Q: A lone glycine sits among the tyrosines and aliphatic side chains of this site on the target, an RHS Repeat protein from Flavobacteriaceae.

The target sequence is: MGYDYSQPIAKIENATYAQVMTALGKTNTETLSYLQSYTESQIQTEIQKIRSAISTAQVTTITYIPLVGVSTMTDPRGEKITYHYDNFNRLEFVKDTQGNILKENKYNYKN

The starting design, an 88-residue minibinder, is: QVYSLLLPPDASSLSPGEARSAFQVAEAQGFRDAAERIRRIVREARGPSADPDDPDAYRDLSEEDRRRIMREFWDGFGSPGAPSLRLR

This is the structural model for those sequences.
């Protein structure tokens, strides 16, 4: 079963494809399939190579909690927004880098 | 230029929870067109009274409808109306 549901993990602006692949230590003919086995932390380390090597690049990242949804988004300045889910996997809190609640959802319970 | 760095395709399909999260994050991020289009997909599938915040609204969505929801989220993620380019 090979669904083509690749999820984006980063948006990169003000950089060329060649610059990105060089920053990752890859030739332009290589793929990013090696990231399939990486943890979220390892993926973020790879993306940081792009931020560090290409100072003009604007990089936004997204990480995911499997089966639940989006875990984090980090903007080009490195400001992280975290998404927190309740016991029913519904979005409960959106928080900024410092842990301040940016949005809170309250849900009506059903029997 | 704008690029989306994607994980390679795998055998996993999108869960109802991941589809619901896409809607909720689209709303929280202000992706207004994406959120509205996801609402429409849910209501077309489940009826005009369906609540896109209700996890039950997603439980029985078809795989095709879940794909459509995730596509709307991904289009909103990059920037509403801005082009995106996938890496590979």
């Amino acid at each position: 079963m090979g669904y083509d549901y690749s999820q984006p993990i980063a948006k990169i602006e003000n950089a060329t494809y060649a610059q990105v692949m060089t920053a990752l230590g890859k030739t332009n003919t290589e793929t990013l399939s090696y990231l399939q086995s990486y943890t979220e932390s390892q993926i973020q380390t790879e993306i940081q190579k792009i931020r560090s090597a290409i100072s003009t690049a604007q990089v936004t990242t997204i990480t995911y909690i499997p089966l639940v949804g989006v875990s984090t988004m980090t903007d080009p300045r490195g400001e992280k927004i975290t998404y927190h889910y309740d016991n029913f996997n519904r979005l409960e809190f959106v928080k900024d880098t410092q842990g301040n609640i940016l949005k809170e959802n309250k849900y009506n319970y059903k029997n | 230029q704008v690029y989306s760095l994607l994980l390679p395709p795998d055998a996993s399909s999108l869960s109802p929870g991941e589809a619901r999260s896409a809607f909720q994050v689209a709303e929280a991020q202000g992706f207004r067109d994406a959120a509205e289009r996801i609402r429409r997909i849910v209501r077309e599938a489940r009826g005009p009274s369906a609540d896109p915040d209700d996890p039950d609204a997603y439980r029985d969505l078809s795989e095709e409808d879940r794909r459509r929801i995730m596509r709307e989220f991904w289009d909103g993620f990059g920037s509403p109306g801005a082009p995106s380019l996938r890496l590979r």

How are its mutants judged?

A: Each is compared with the current lead. All structures and effects on binding here are inferred by computation, not observed.

Q: What happens with the binder mutant p.Pro8Val/p.Val25Leu?

A: Pro8, in the binder's first strand, rests against target Gln36, while Val25, in its first helix, meets target Val70 and Tyr83. Predicted affinity is much lower. No reliable pose emerges, and neither mutation can be blamed alone.

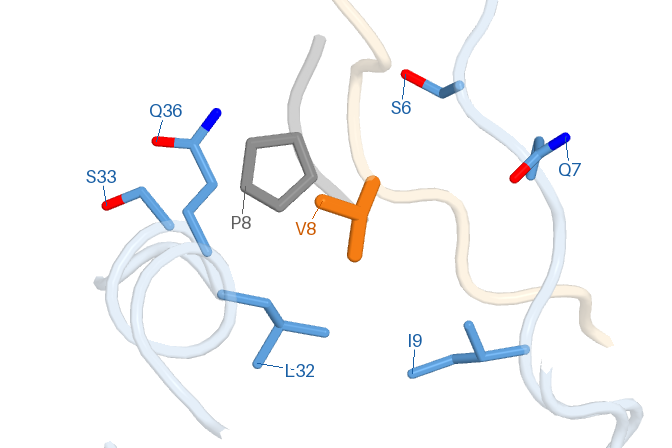
Binder p.Pro8Val is overlaid on the earlier pose, with the old side chain gray, the new one orange, and target residues, including Gln7 and Gln36, blue. Each close-up shows one of several predicted models, with close polar atoms joined by dashes; only those that persist from model to model count as bonds in the text.

Q: And p.Ser21Asp?

A: Ser21, in the first helix, fits against target Gly69 and Tyr85, hydrogen-bonding to Tyr85 and the Val70 backbone. Aspartate is predicted to impair binding severely. Its placement is uncertain, but burying a charge there is probably costly.

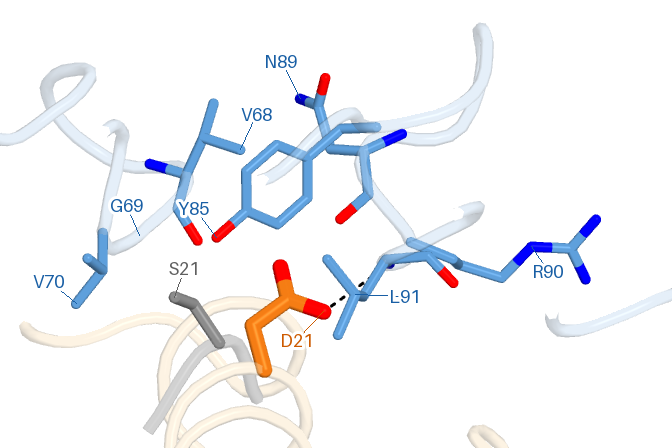
Binder p.Ser21Asp appears with target Gly69, Val70 and Tyr85.

Q: What about the opposite charge, p.Ser21Arg?

A: Replacing the same hydrogen-bonded serine with arginine is predicted to be harmful. The complex cannot be modelled confidently; size may matter as well as charge.

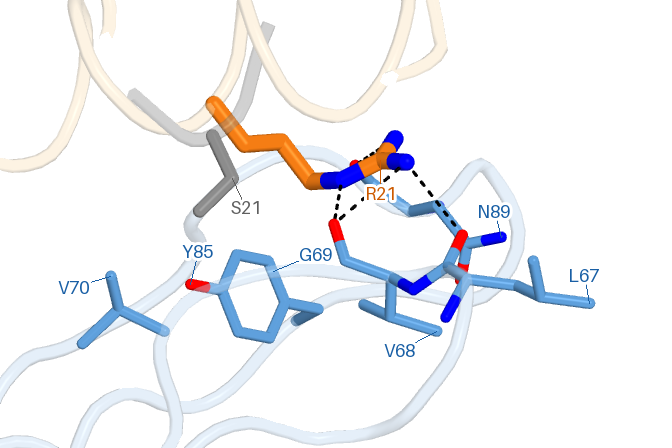
Target Val68, Gly69 and Tyr85 are drawn around binder p.Ser21Arg.

Q: How does p.Val2Thr/p.Val25Ala fare?

A: Val2, on the strand, touches target Lys11 and Glu13, and Val25 touches target Val70 and Tyr83. Predicted affinity is lower, with no dependable pose. Either mutation could weaken nonpolar packing.

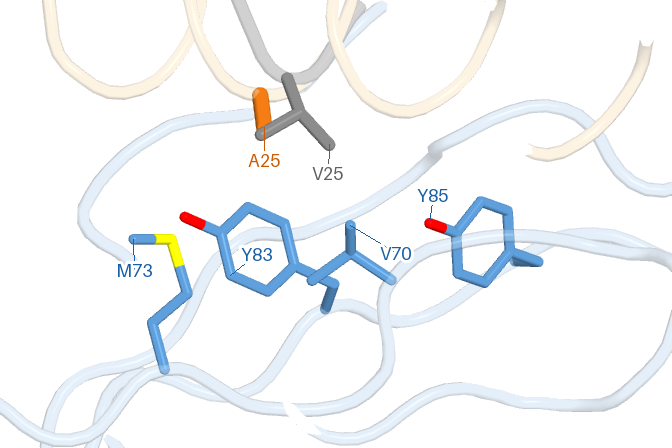
Binder p.Val25Ala is shown beside target Val70 and Tyr83.

Q: What does p.Glu63Met/p.Ser79Arg do?

A: Glu63, in the fourth helix, has no lasting target contact, and loop residue Ser79 only grazes target Lys11. Predicted affinity is about the same, so neither mutation is kept. Neither new side chain holds on to the target. Binder Glu18 gains a hydrogen bond to target Gln7 while the strand loses some contacts, perhaps balancing out.

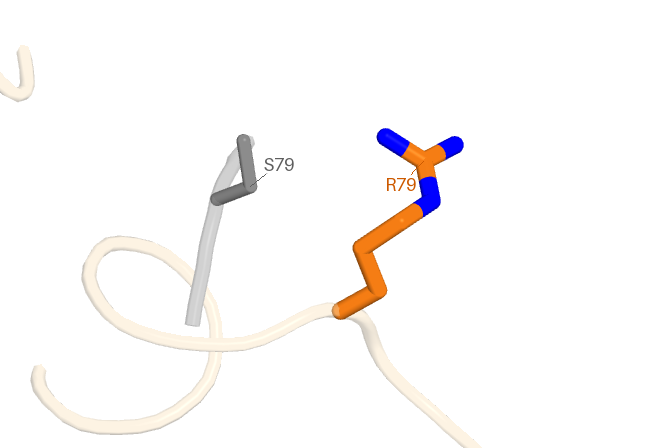
Binder p.Ser79Arg is shown with the old binder overlaid on the new pose and no target residue near enough to draw.

Q: And p.Ser21Leu/p.Val25Glu?

A: These helix neighbours together cover target Gly69, Val70, Tyr83 and Tyr85. The pair is predicted to be very harmful. No trustworthy pose results; bulk at 21, charge at 25, or both could be responsible.

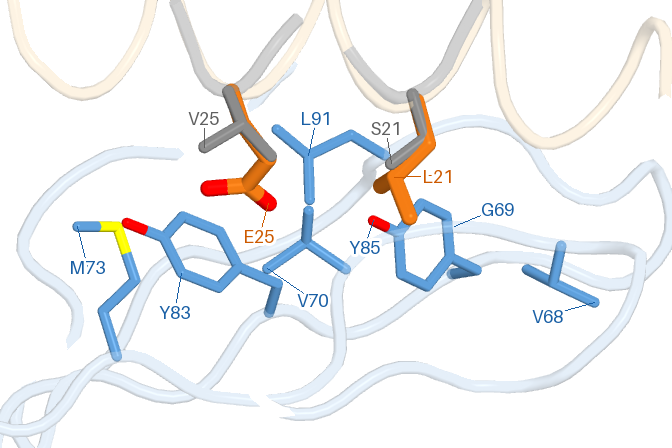
Binder p.Ser21Leu/p.Val25Glu is overlaid on the earlier pose near target Gly69, Val70, Tyr83 and Tyr85.

Q: What comes of p.Gln24Tyr/p.Phe77Asp?

A: Gln24, in the first helix, hydrogen-bonds to target Tyr107 and the Leu91 backbone. Phe77, in the fourth, nestles among target residues including Pro8, Ile62 and Met73. Together the mutations are predicted to impair binding, and the pose becomes uncertain. Aspartate seems ill suited to that largely nonpolar patch, though losing the glutamine may also count.

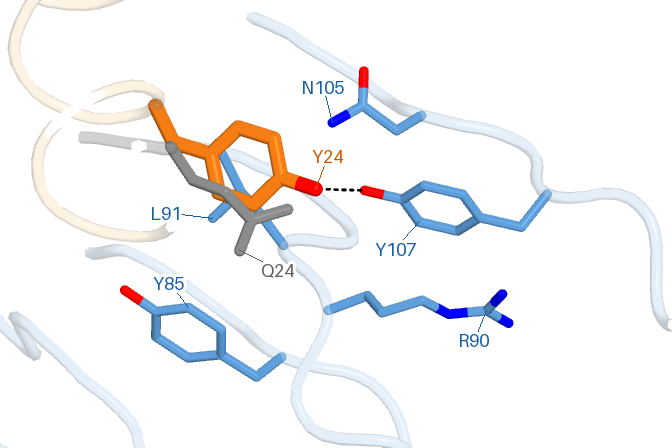
Binder p.Gln24Tyr appears beside target Leu91 and Tyr107.

Q: How about p.Arg67Phe?

A: Arg67, in the fourth helix, lies against target Tyr5. The swap is predicted to be harmless but brings no gain and is not kept. Phenylalanine touches the same tyrosine, suggesting that this contact needs no charge.

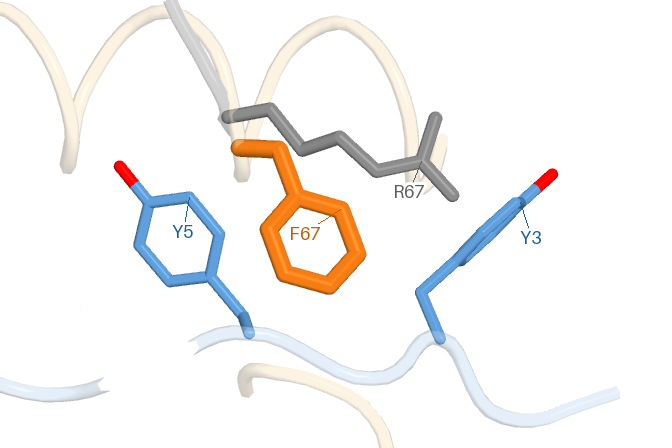
Target Tyr3 and Tyr5 are drawn with binder p.Arg67Phe.

Q: And p.Ala11Ser/p.Glu27Tyr?

A: Neither loop residue Ala11 nor first-helix Glu27 touches the target consistently. Predicted affinity is nevertheless far lower. No convincing pose is found, and the contacts do not explain the loss.

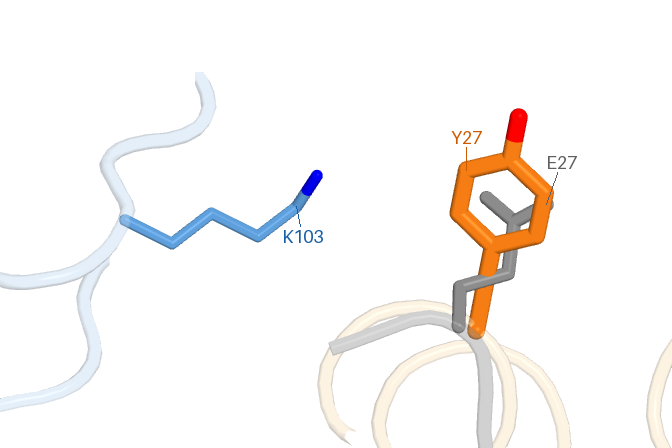
Binder p.Glu27Tyr is shown near target Lys103.

Q: What happens with p.Ser21Phe?

A: This removes the hydroxyl that bonds to target Val70 and Tyr85, and is predicted to impair binding greatly. The ring cannot be placed reliably. Every replacement tried here is larger than serine, so the space beside target Gly69 probably suits only a small hydrogen-bonding residue.

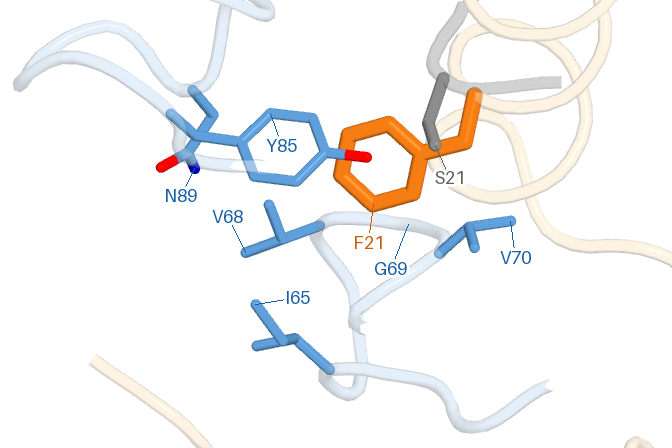
Binder p.Ser21Phe is overlaid on the earlier pose beside target Gly69, Val70 and Tyr85.

Q: What does p.Glu18Gln do?

A: Glu18, in the first helix, touches target Leu67 and hydrogen-bonds to its backbone. Predicted affinity is higher, and this mutant replaces the starting design as the current lead. The pose shifts: Gln18 meets target Tyr64 and Gly69, and binder Ala11 reaches target Gln7, though the strand loses contact with target Lys11 at Val2 and with target Tyr17 at Tyr3. A neutral amide may sit more comfortably on this uncharged surface.

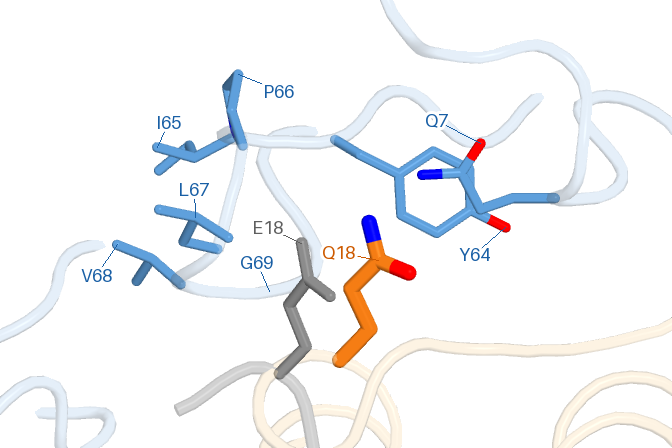
Binder p.Glu18Gln appears with target Tyr64, Leu67 and Gly69.

Q: And p.Arg20Ser?

A: Arg20, on the same helix, hydrogen-bonds to the backbone of target Asn89. Shortening it is predicted to be harmful, so arginine stays. The binder shifts and Ser20 finds no stable partner, presumably for lack of reach.

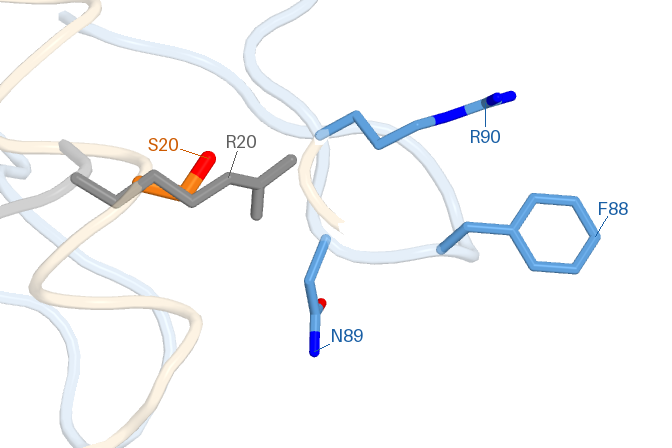
Target Phe88, Asn89 and Arg90 are drawn beside binder p.Arg20Ser.

Q: How does p.Val25Thr fare?

A: Val25 still sits against target Val70 and Tyr83. With threonine, predicted affinity is much lower and the pose is unresolved. The two side chains are similar in shape, so polarity is the likely problem. The leucine, alanine and glutamate mutants also fit a preference for valine, although each carries a second mutation.

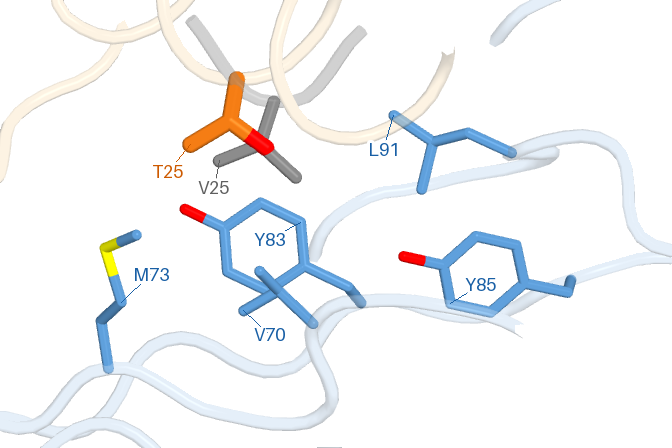
Binder p.Val25Thr is shown with target Val70, Met73 and Tyr83.

Q: What about p.Trp74Arg?

A: In the current lead, Trp74 of the fourth helix covers target Pro8 through Lys11, plus Ile62, and its backbone hydrogen-bonds to Lys11. Arginine is predicted to improve binding and is carried forward. In a shifted pose, it touches target Pro8 and forms a salt bridge with target Asp4, while binder Val2 and Tyr3 gain contacts. The charge pair, the reseated strand, or both may explain the gain.

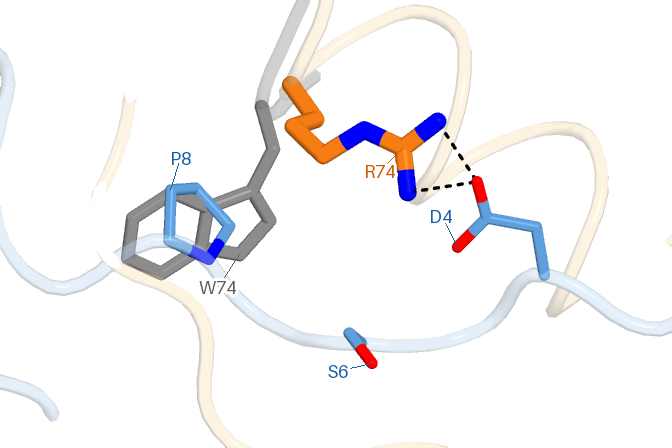
Binder p.Trp74Arg appears near target Asp4, Ser6 and Pro8, with the old binder overlaid on the new pose.

Q: And p.Pro9Arg/p.Ala82Ser?

A: Pro9, on the strand, leans on target Tyr5 and Ser6; loop residue Ala82 just brushes target Lys11. The pair is predicted to be helpful, and both join the current lead. Arg9 pairs its backbone with target Tyr5 and hydrogen-bonds to target Gln7 and the Gln36 backbone. Binder Met70 also reaches Tyr5, while Ser82 remains peripheral. Proline lacks a backbone NH, so replacing it plausibly extends strand pairing, but neither mutation is tested alone.

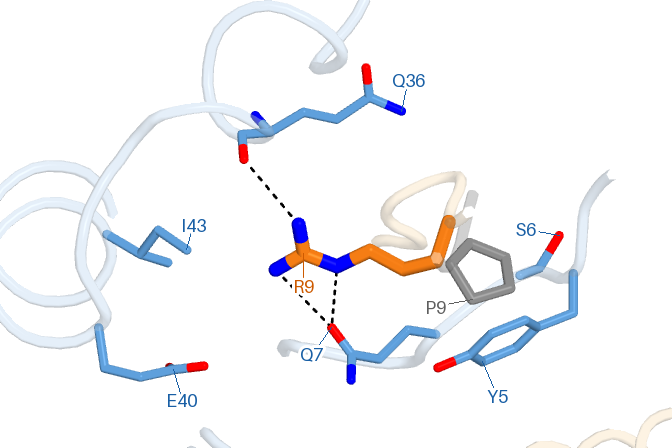
Binder p.Pro9Arg is drawn with target Tyr5, Gln7 and Gln36.

Q: What comes of p.Tyr3Leu?

A: Binder Tyr3 pairs its backbone with target Ile12 and lies along target Ala15, Thr16 and Tyr17, hydrogen-bonding to their backbone. Predicted affinity is essentially unchanged, so tyrosine stays. Leu3 keeps the Ile12 pairing and touches Thr16, while binder Leu5 changes partners. The main chain may matter more here than the ring.

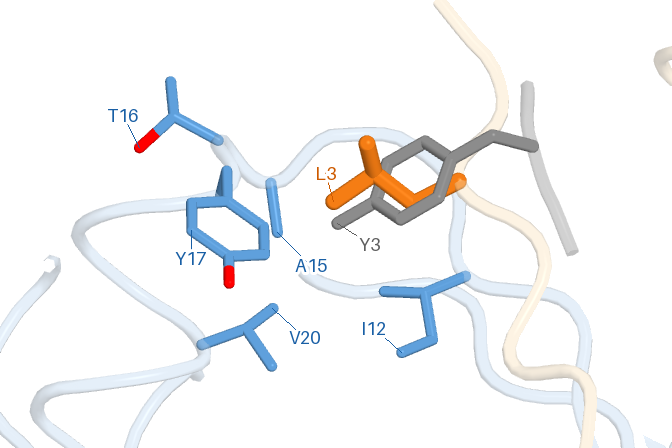
Binder p.Tyr3Leu appears beside target Ile12, Thr16 and Tyr17.

Q: Which design is best overall?

A: The one carrying p.Pro9Arg/p.Glu18Gln/p.Trp74Arg/p.Ala82Ser. Its predicted affinity is far higher than the starting design's, and its interface is modelled with confidence.

Its sequence is: QVYSLLLPRDASSLSPGQARSAFQVAEAQGFRDAAERIRRIVREARGPSADPDDPDAYRDLSEEDRRRIMREFRDGFGSPGSPSLRLR

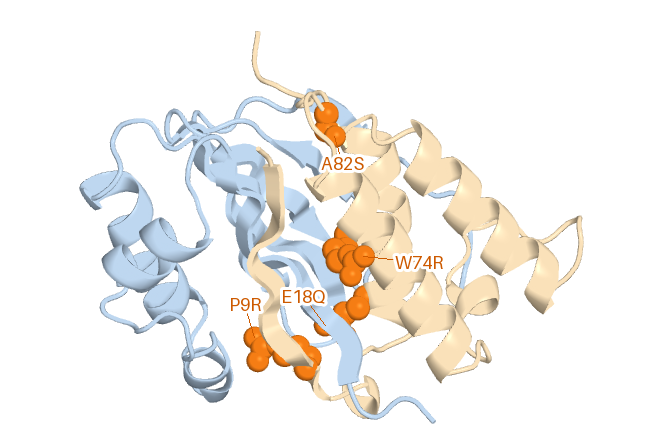
The final complex shows the target in pale blue and the binder in pale orange, with mutated side chains as orange spheres.

Q: So what does this target want from a binder?

A: The predictions favor a strand whose backbone pairs along target Tyr5 to Ile12, with nonpolar binder Leu5 and Leu7 packed alongside. Binder position 3 accepts tyrosine or leucine, and arginine is favored over proline at 9, at least together with Ser82.

On the binder's first helix, they favor neutral Gln18, long-reaching Arg20, small hydrogen-bonding Ser21 and nonpolar Val25, with Gln24 bonding to target Leu91 and Tyr107. On the fourth, Phe73 and Phe77 cover the patch around target Ile62 and Met73. Arginine is preferred to tryptophan at 74, although its salt bridge is absent from the final model.

They disfavor bulk or charge at 21, polarity at 25, a short residue at 20 and possibly an acid at 77. Even positions with no steady target contact cannot be assumed free to change.